The target is a MmyB-like transcription regulator ligand binding domain-containing protein from Microbacteriaceae, possibly represented here by a single domain.

Target sequence: MDASAGSPQRRARQGRALAFWETVPTILVDHRLDVLDSNVLAQALSEAFRPGENLALFSFLSPDRDASDPRWKEMSAVVAGLLRESLDERDEDRGSQRIVGELSSKSRDFAEVWASPETVARTRGDIAFEGTRAGDLRMSYQMLSVLDQDDSALMVFVPSDEASRTALDRLRSDLAVNAVAAP

Starting minibinder, 64 residues: SVFARLLDVFKIEAKRHGGRVIVIHKAGDKIRTYRIEPDGSAELIDEVDDPDPDANTITLKILN

Computed backbone of the complex, before any changes:
């Protein structure tokens, strides 16, 4: 008898979907914006992209964030919009409701972003990442659906400009050297 | 465009994995389906009017 949720077949399909992506930063997220998996490029791009992190909690509750930084505003608007769309589609999802409740109680910035009519889901956009091992990068993201996996999505990042392409190449090269030197 | 850059990435990744990928791109008032072969080539195999034109979406099906 095939188990419904969490089946080996579902986990294998999710693993194959992420494993396909090696040349660009890629994360697999669920509808609550929990990072289920990510490639090494994504993890090098941002701590928020480590498996087990939540994009919304990281964006609004991280102690190092600067709310006045326009680059923070880009990321915060993206994750808030995606979270709102998920709630609109899943009225009885207690996990997502709990995340929104925690953010609302702990972050005045979240309350402001959440109340804004400009906070809408965007399946593509640009995000700035600063302070990476290769410096600052500006990346264009695209949300991808995977057929028959409606509880998860991929976020794939490509460089927005030539400087970011060059920086991504350096990051990739640095990760290859460090992987060889690992114990 | 972002999609054009992504299509180039799809070609590279399909070649690396030796897999075939179906990409369904819902944009404007069209739904376009691409097949990307293990050799890295890509072909537009279908284009239809979108009966419910919404936000741009991309759906992926990875074949072995």
């Amino acid at each position: 008898m095939d188990a419904s949720a969490g089946s080996p077949q579902r986990r294998a399909r999710q693993g194959r979907a992420l494993a396909f992506w090696e040349t660009v930063p890629t994360i697999l997220v669920d509808h609550r914006l929990d990072v289920l998996d990510s490639n090494v490029l994504a993890q090098a791009l941002s701590e928020a992209f480590r498996p087990g992190e939540n994009l919304a909690l990281f964006s609004f509750l991280s102690p190092d964030r600067d709310a006045s930084d326009p680059r923070w505003k880009e990321m915060s608007a993206v994750v808030a919009g995606l979270l709102r769309e998920s709630l609109d589609e899943r009225d009885e999802d207690r996990g997502s409701q709990r995340i929104v409740g925690e953010l609302s109680s702990k972050s005045r910035d979240f309350a402001e972003v959440w109340a804004s009519p400009e906070t809408v889901a965007r399946t593509r956009g640009d995000i700035a990442f600063e302070g990476t091992r290769a410096g600052d990068l500006r990346m264009s993201y695209q949300m991808l659906s995977v057929l028959d996996q409606d509880d998860s999505a991929l976020m794939v990042f490509v460089p927005s400009d030539e400087a970011s392409r060059t920086a991504l190449d350096r990051l990739r090269s640095d990760l290859a050297v460090n992987a060889v030197a690992a114990p | 465009s972002v999609f054009a850059r992504l299509l180039d990435v799809f070609k590279i990744e399909a070649k690396r994995h030796g897999g075939r990928v179906i990409v369904i791109h819902k944009a404007g008032d069209k739904i376009r389906t691409y097949r990307i072969e293990p050799d890295g080539s890509a072909e537009l195999i279908d284009e239809v009017d979108d009966p419910d034109p919404d936000a741009n979406t991309i759906t992926l099906k990875i074949l072995n």

The site joins a helix and loop, bearing target Phe20, Trp21, Glu22 and Thr23, to strands that include Gln142, Leu144 and Ser145. The binder meets it mainly through its first helix and fourth strand. All structures and binding outcomes here come from computation, and none has been measured. Each variant is made from, and compared with, the best design so far, called the template.

## Variant 1: positions 13 and 56

Binder Glu13 rests against target residues Phe20 through Thr23, hydrogen bonding to the Glu22 and Thr23 backbone and the Thr23 side chain. The backbone of binder Asn56, in a loop, bonds to target Thr123. What happens with tyrosine in place of Glu13 and tryptophan in place of Asn56?

Prediction: Computed binding goes down sharply, and no reliable complex emerges. Tyrosine may fit poorly against the target loop, but either mutation could be responsible.

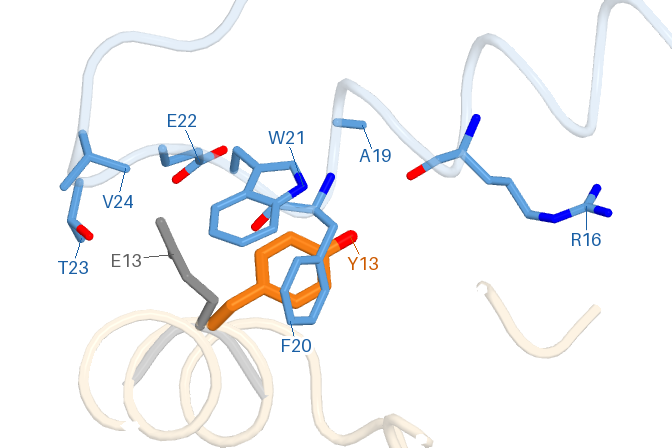
Tyrosine (orange) in place of Glu13 (gray) is overlaid on the template's pose near target Phe20, Trp21, Glu22 and Thr23 (blue). Only one of the repeated predictions is pictured each time, with dashes for its possible hydrogen bonds; a bond that most other predictions lack is treated as absent in the text.

## Variant 2: positions 16 and 17

On the binder's helix, Arg16 forms a salt bridge with target Glu22, while His17 touches target Phe20 and bonds to the Ala19 and Phe20 backbone. How does the binder fare with lysine in place of Arg16 and tryptophan in place of His17?

Prediction: The pair is predicted to be tolerated, with no clear gain, so the template stays. Lysine lies against target Glu22 and Thr23, and tryptophan against the target's Arg16 and Phe20. This packing may offset the lost salt bridge and hydrogen bonds.

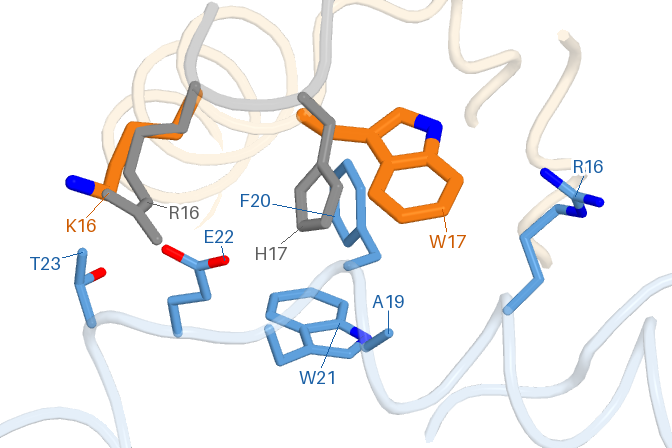
Lysine in place of Arg16 and tryptophan in place of His17 appear with target Arg16, Phe20, Glu22 and Thr23.

## Variant 3: position 14

The small methyl group of binder Ala14 sits on the helix against target Phe20. What follows from glutamine in place of Ala14?

Prediction: The mutation is expected to reduce affinity greatly. The binder cannot be placed with confidence, perhaps because a longer side chain has no room beside the ring.

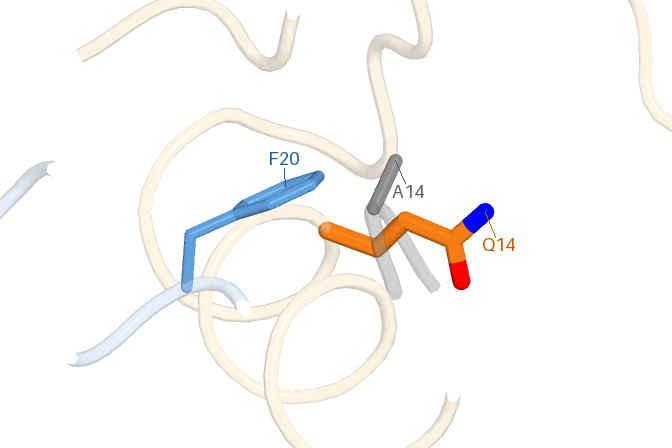
Glutamine in place of Ala14 is overlaid on the template's pose beside target Phe20.

## Variant 4: position 10

Binder Phe10 reaches from the helix to target Trp21 and Leu144. What does arginine in place of Phe10 do?

Prediction: Predicted binding is far weaker, with no dependable arrangement of the two chains. A likely cause is the cost of burying a charge among hydrophobic groups that previously met an aromatic ring.

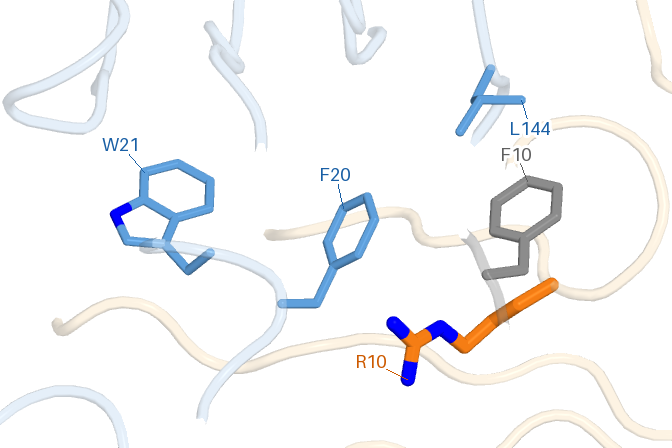
Arginine in place of Phe10 is shown with target Phe20, Trp21 and Leu144.

## Variant 5: positions 13 and 58

While binder Glu13 bonds to the target loop, Ile58 on the binder's fourth strand contacts target Gln142 and Leu144 and pairs its backbone with Ser145. What comes of alanine in place of Glu13 and valine in place of Ile58?

Prediction: Together they are predicted to be severely damaging, leaving the binder's position uncertain. Alanine cannot make glutamate's side-chain hydrogen bonds, a plausible cause, although this variant alone cannot separate the mutations.

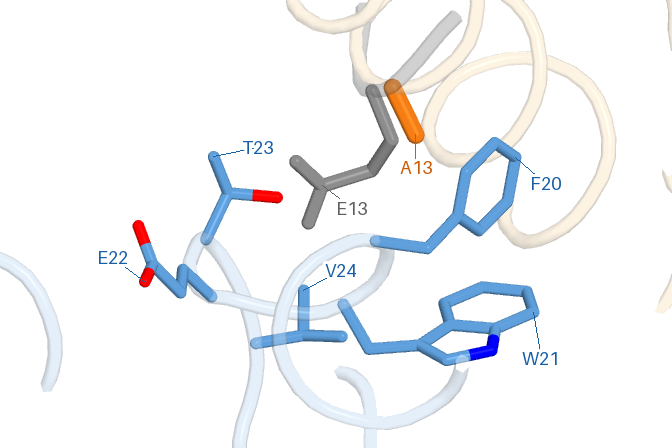
Alanine in place of Glu13 is shown with target residues Phe20 through Val24.

## Variant 6: positions 12 and 13

Binder Ile12 only grazes target Thr23, to which its helix neighbor Glu13 is hydrogen bonded. What is the effect of arginine in place of Ile12 and phenylalanine in place of Glu13?

Prediction: Computed binding goes down. Arginine remains peripheral, and phenylalanine touches only target Phe20. Binder His17 also loses its hydrogen bonds to the target backbone, and binder Val21 its contact with Phe20. Ring packing seems a poor substitute for glutamate's polar network.

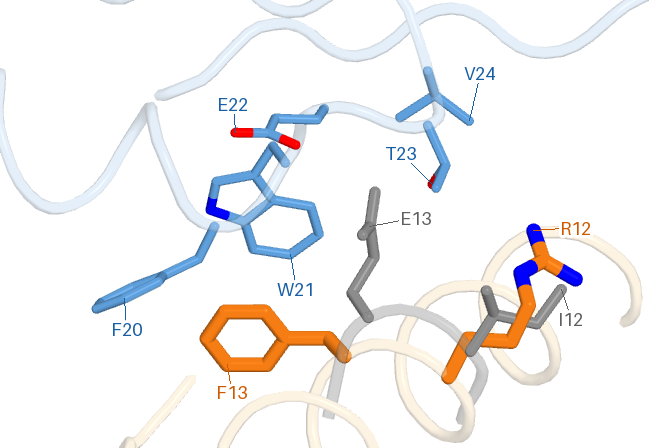
Arginine in place of Ile12 and phenylalanine in place of Glu13 appear with target residues Phe20 through Val24.

## Variant 7: positions 2 and 58

Binder Val2, at the start of the helix, just brushes target Ser140 and Gln142, and binder Ile58 lies against target Gln142 and Leu144. What happens with leucine in place of Val2 and valine in place of Ile58?

Prediction: The pair is predicted to boost binding, and this variant becomes the template. Leucine reaches target Arg124, while valine keeps isoleucine's contacts, including the backbone bond to Ser145. Binder His17 loses its hydrogen bonds to target Ala19 and Phe20. Leucine's longer reach may explain the gain, but neither mutation is tested alone.

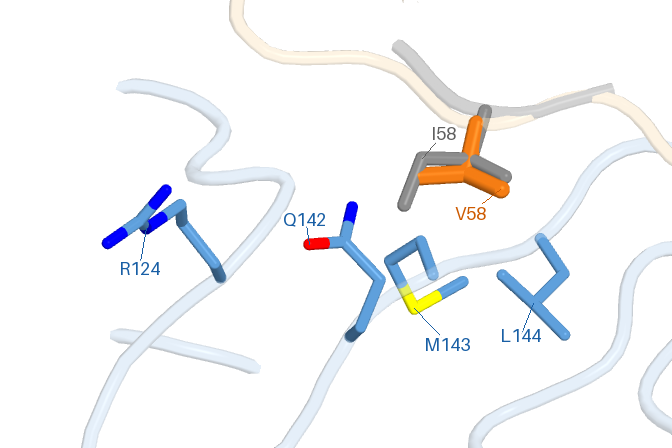
Valine in place of Ile58 is shown with target Arg124, Gln142, Met143 and Leu144.

## Variant 8: positions 9 and 14

Along the binder's helix, Val9 nestles against target Trp21 and Val24, and Ala14 against target Phe20. How does the interface respond to alanine in place of Val9 and leucine in place of Ala14?

Prediction: These mutations are expected to reduce affinity steeply, and they yield no trustworthy complex. Alanine may leave a hydrophobic gap while leucine crowds Phe20, though their separate effects are unknown.

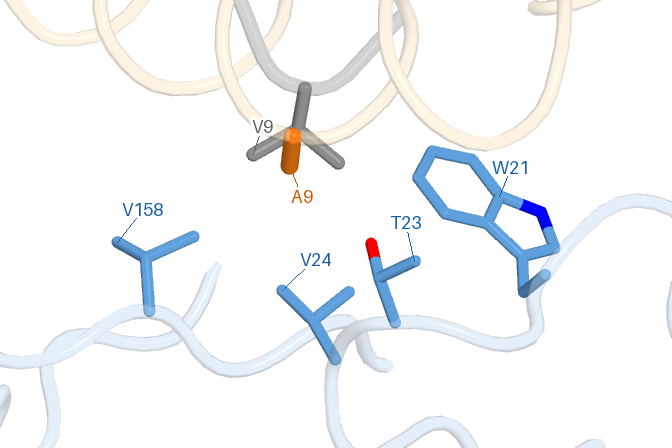
Alanine in place of Val9 is overlaid on the template's pose near target Trp21, Thr23, Val24 and Val158.

## Variant 9: positions 13 and 16

Binder Glu13 still bonds to target Glu22 and Thr23. Binder Arg16 forms its salt bridge with Glu22 and now also bonds to the target's Phe20 backbone. What about aspartate in place of Glu13 and tyrosine in place of Arg16?

Prediction: Predicted binding is much weaker, and the binder finds no convincing position. Aspartate keeps the charge but may be too short to reach the loop, and tyrosine cannot form the salt bridge. Either could contribute.

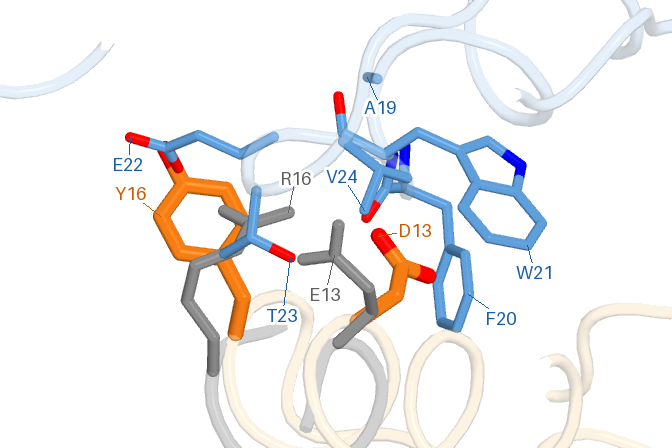
Aspartate in place of Glu13 and tyrosine in place of Arg16 are overlaid on the template's pose near target residues Ala19 through Val24.

## Variant 10: position 14

Binder Ala14 faces the ring of target Phe20. What results from valine in place of Ala14, an addition of two methyl groups?

Prediction: The mutation is predicted to diminish binding greatly, with no reliable placement. Since polar glutamine and nonpolar valine fare alike, size is the likelier problem. Valine's branching near the backbone also suits helices less well.

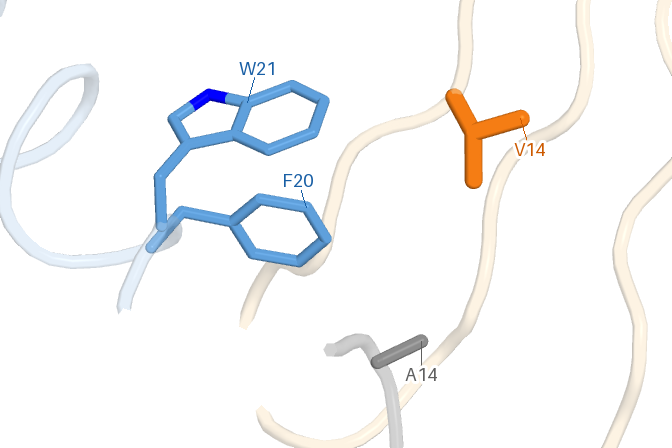
Valine in place of Ala14 is overlaid on the template's pose beside target Phe20 and Trp21.

## Variant 11: position 13

Binder Glu13 lies along target Phe20 and Trp21 and accepts hydrogen bonds from the loop at Glu22 and Thr23. What does asparagine in place of Glu13 do?

Prediction: Computed binding goes down a long way. Asparagine touches target Phe20 and bonds to its backbone and to Thr23, but the bonds to the Glu22 and Thr23 backbone disappear. Binder Arg16 also stops packing against Glu22. A shorter, neutral amide apparently cannot stand in for the carboxylate.

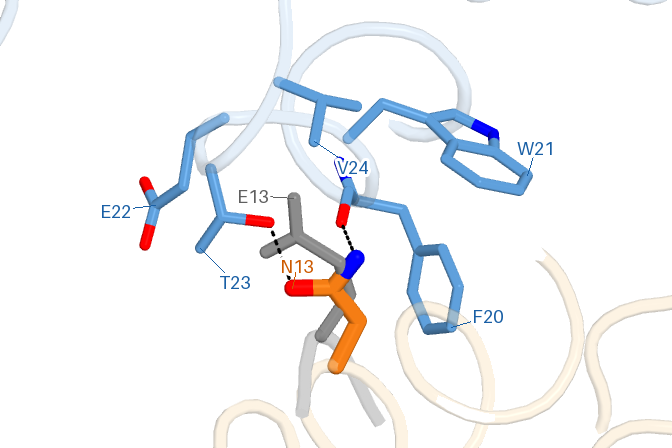
Asparagine in place of Glu13 is shown with target residues Phe20 through Val24.

## Variant 12: positions 12 and 13

Binder Ile12 skims target Thr23, next to the bonds that Glu13 makes with that loop. How does the binder fare with glutamine in place of Ile12 and serine in place of Glu13?

Prediction: The combination is predicted to be damaging. Glutamine makes no lasting target contact, and serine touches only target Phe20, bonding to its backbone. Serine is probably too short to engage Glu22 and Thr23. The contacts do not explain why the loss is milder than with asparagine.

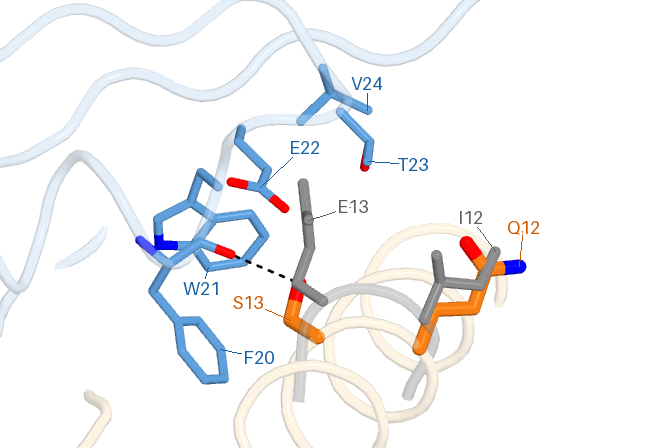
Glutamine in place of Ile12 and serine in place of Glu13 appear with target residues Phe20 through Val24.

## Variant 13: position 60

Binder Leu60, on the fourth strand, touches target Trp21 and pairs its backbone with Ser145 and Leu147. What follows from phenylalanine in place of Leu60?

Prediction: The mutation is expected to enhance affinity and is carried into the template. The backbone bonds persist, while the ring settles against target Leu144, Val146 and Leu154 instead of Trp21. Binder Leu2 also gains contact with target Ser140. The larger side chain probably fills this hydrophobic patch more fully.

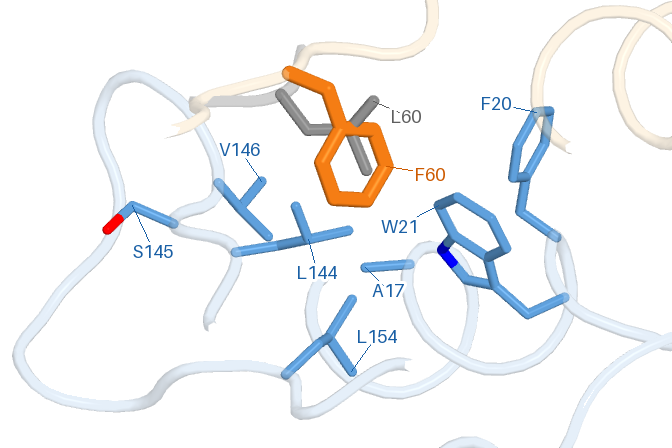
Phenylalanine in place of Leu60 is shown with target Trp21, Leu144, Ser145, Val146 and Leu154.

## Variant 14: positions 6 and 14

From the binder's helix, Leu6 contacts target Trp21, Gln142 and Val156, and Ala14 contacts target Phe20. What happens with proline in place of Leu6 and methionine in place of Ala14?

Prediction: Predicted binding is far weaker, and the modelled complex is unreliable. Proline lacks the backbone hydrogen that helps hold a helix together, and methionine may crowd Phe20. Either could account for the loss.

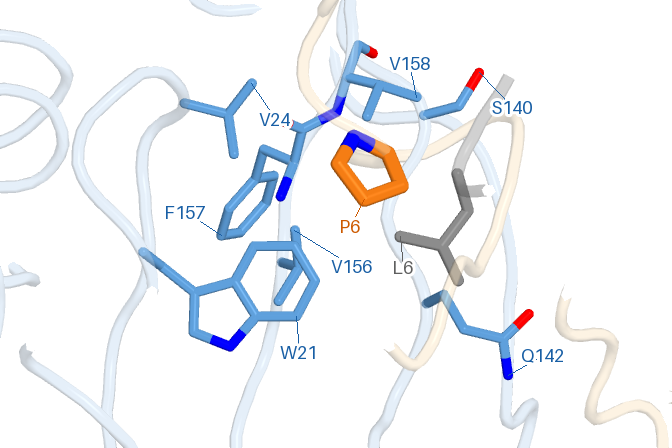
Proline in place of Leu6 is overlaid on the template's pose near target Trp21, Gln142 and Val156.

## Variant 15: position 6

Binder Leu6 spans target Trp21, Gln142 and Val156. What is the effect of valine in place of Leu6?

Prediction: Computed binding is about unchanged, and the template keeps leucine. Valine retains only the contact with target Gln142, suggesting that the other two add little here.

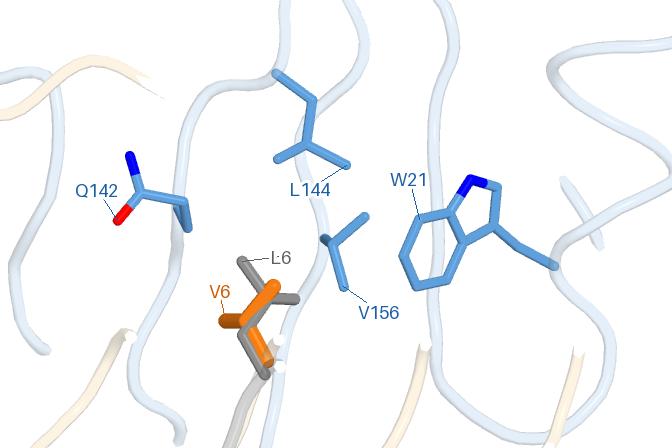
Valine in place of Leu6 is shown with target Trp21, Gln142, Leu144 and Val156.

## The final template

The best design is variant 13, with leucine in place of Val2, valine in place of Ile58 and phenylalanine in place of Leu60. Its interface is modelled with confidence, and its predicted binding is far stronger than that of the starting design.

Final sequence: SLFARLLDVFKIEAKRHGGRVIVIHKAGDKIRTYRIEPDGSAELIDEVDDPDPDANTVTFKILN

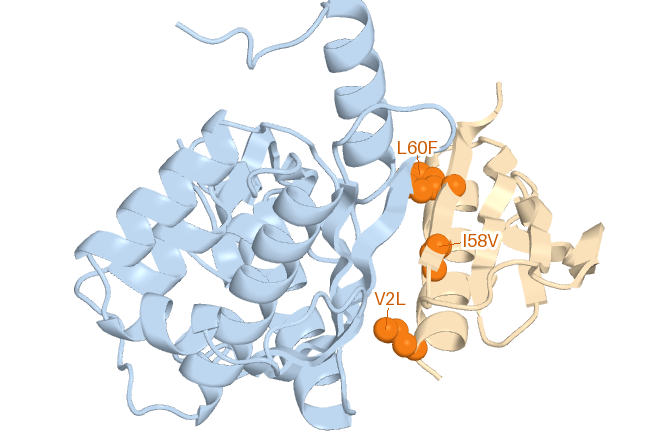
The final complex shows the target in pale blue and the binder in pale orange, with binder Leu2, Val58 and Phe60 as orange spheres.

## What this target wants

On the binder's helix, the predictions favor glutamate at position 13, whose length and charge appear matched to the target's Glu22 and Thr23 loop. They favor alanine at 14 against target Phe20, and a hydrophobic ring at 10 beside Trp21. Valine at 9 is worth keeping, though it is never changed alone. Binder position 6 accepts leucine or valine, and positions 16 and 17 accept lysine and tryptophan together.

On the binder's fourth strand, they favor backbone pairing with target Ser145 and Leu147, with phenylalanine at 60 covering target Leu144, Val146 and Leu154. Valine at binder position 58 is favored in combination with leucine at 2, which reaches target Arg124 and Ser140.

The predictions argue against replacing binder Glu13, even with a similar polar residue, enlarging Ala14, or burying a charge at position 10. Proline within the helix is also best avoided, although its effect is not isolated here.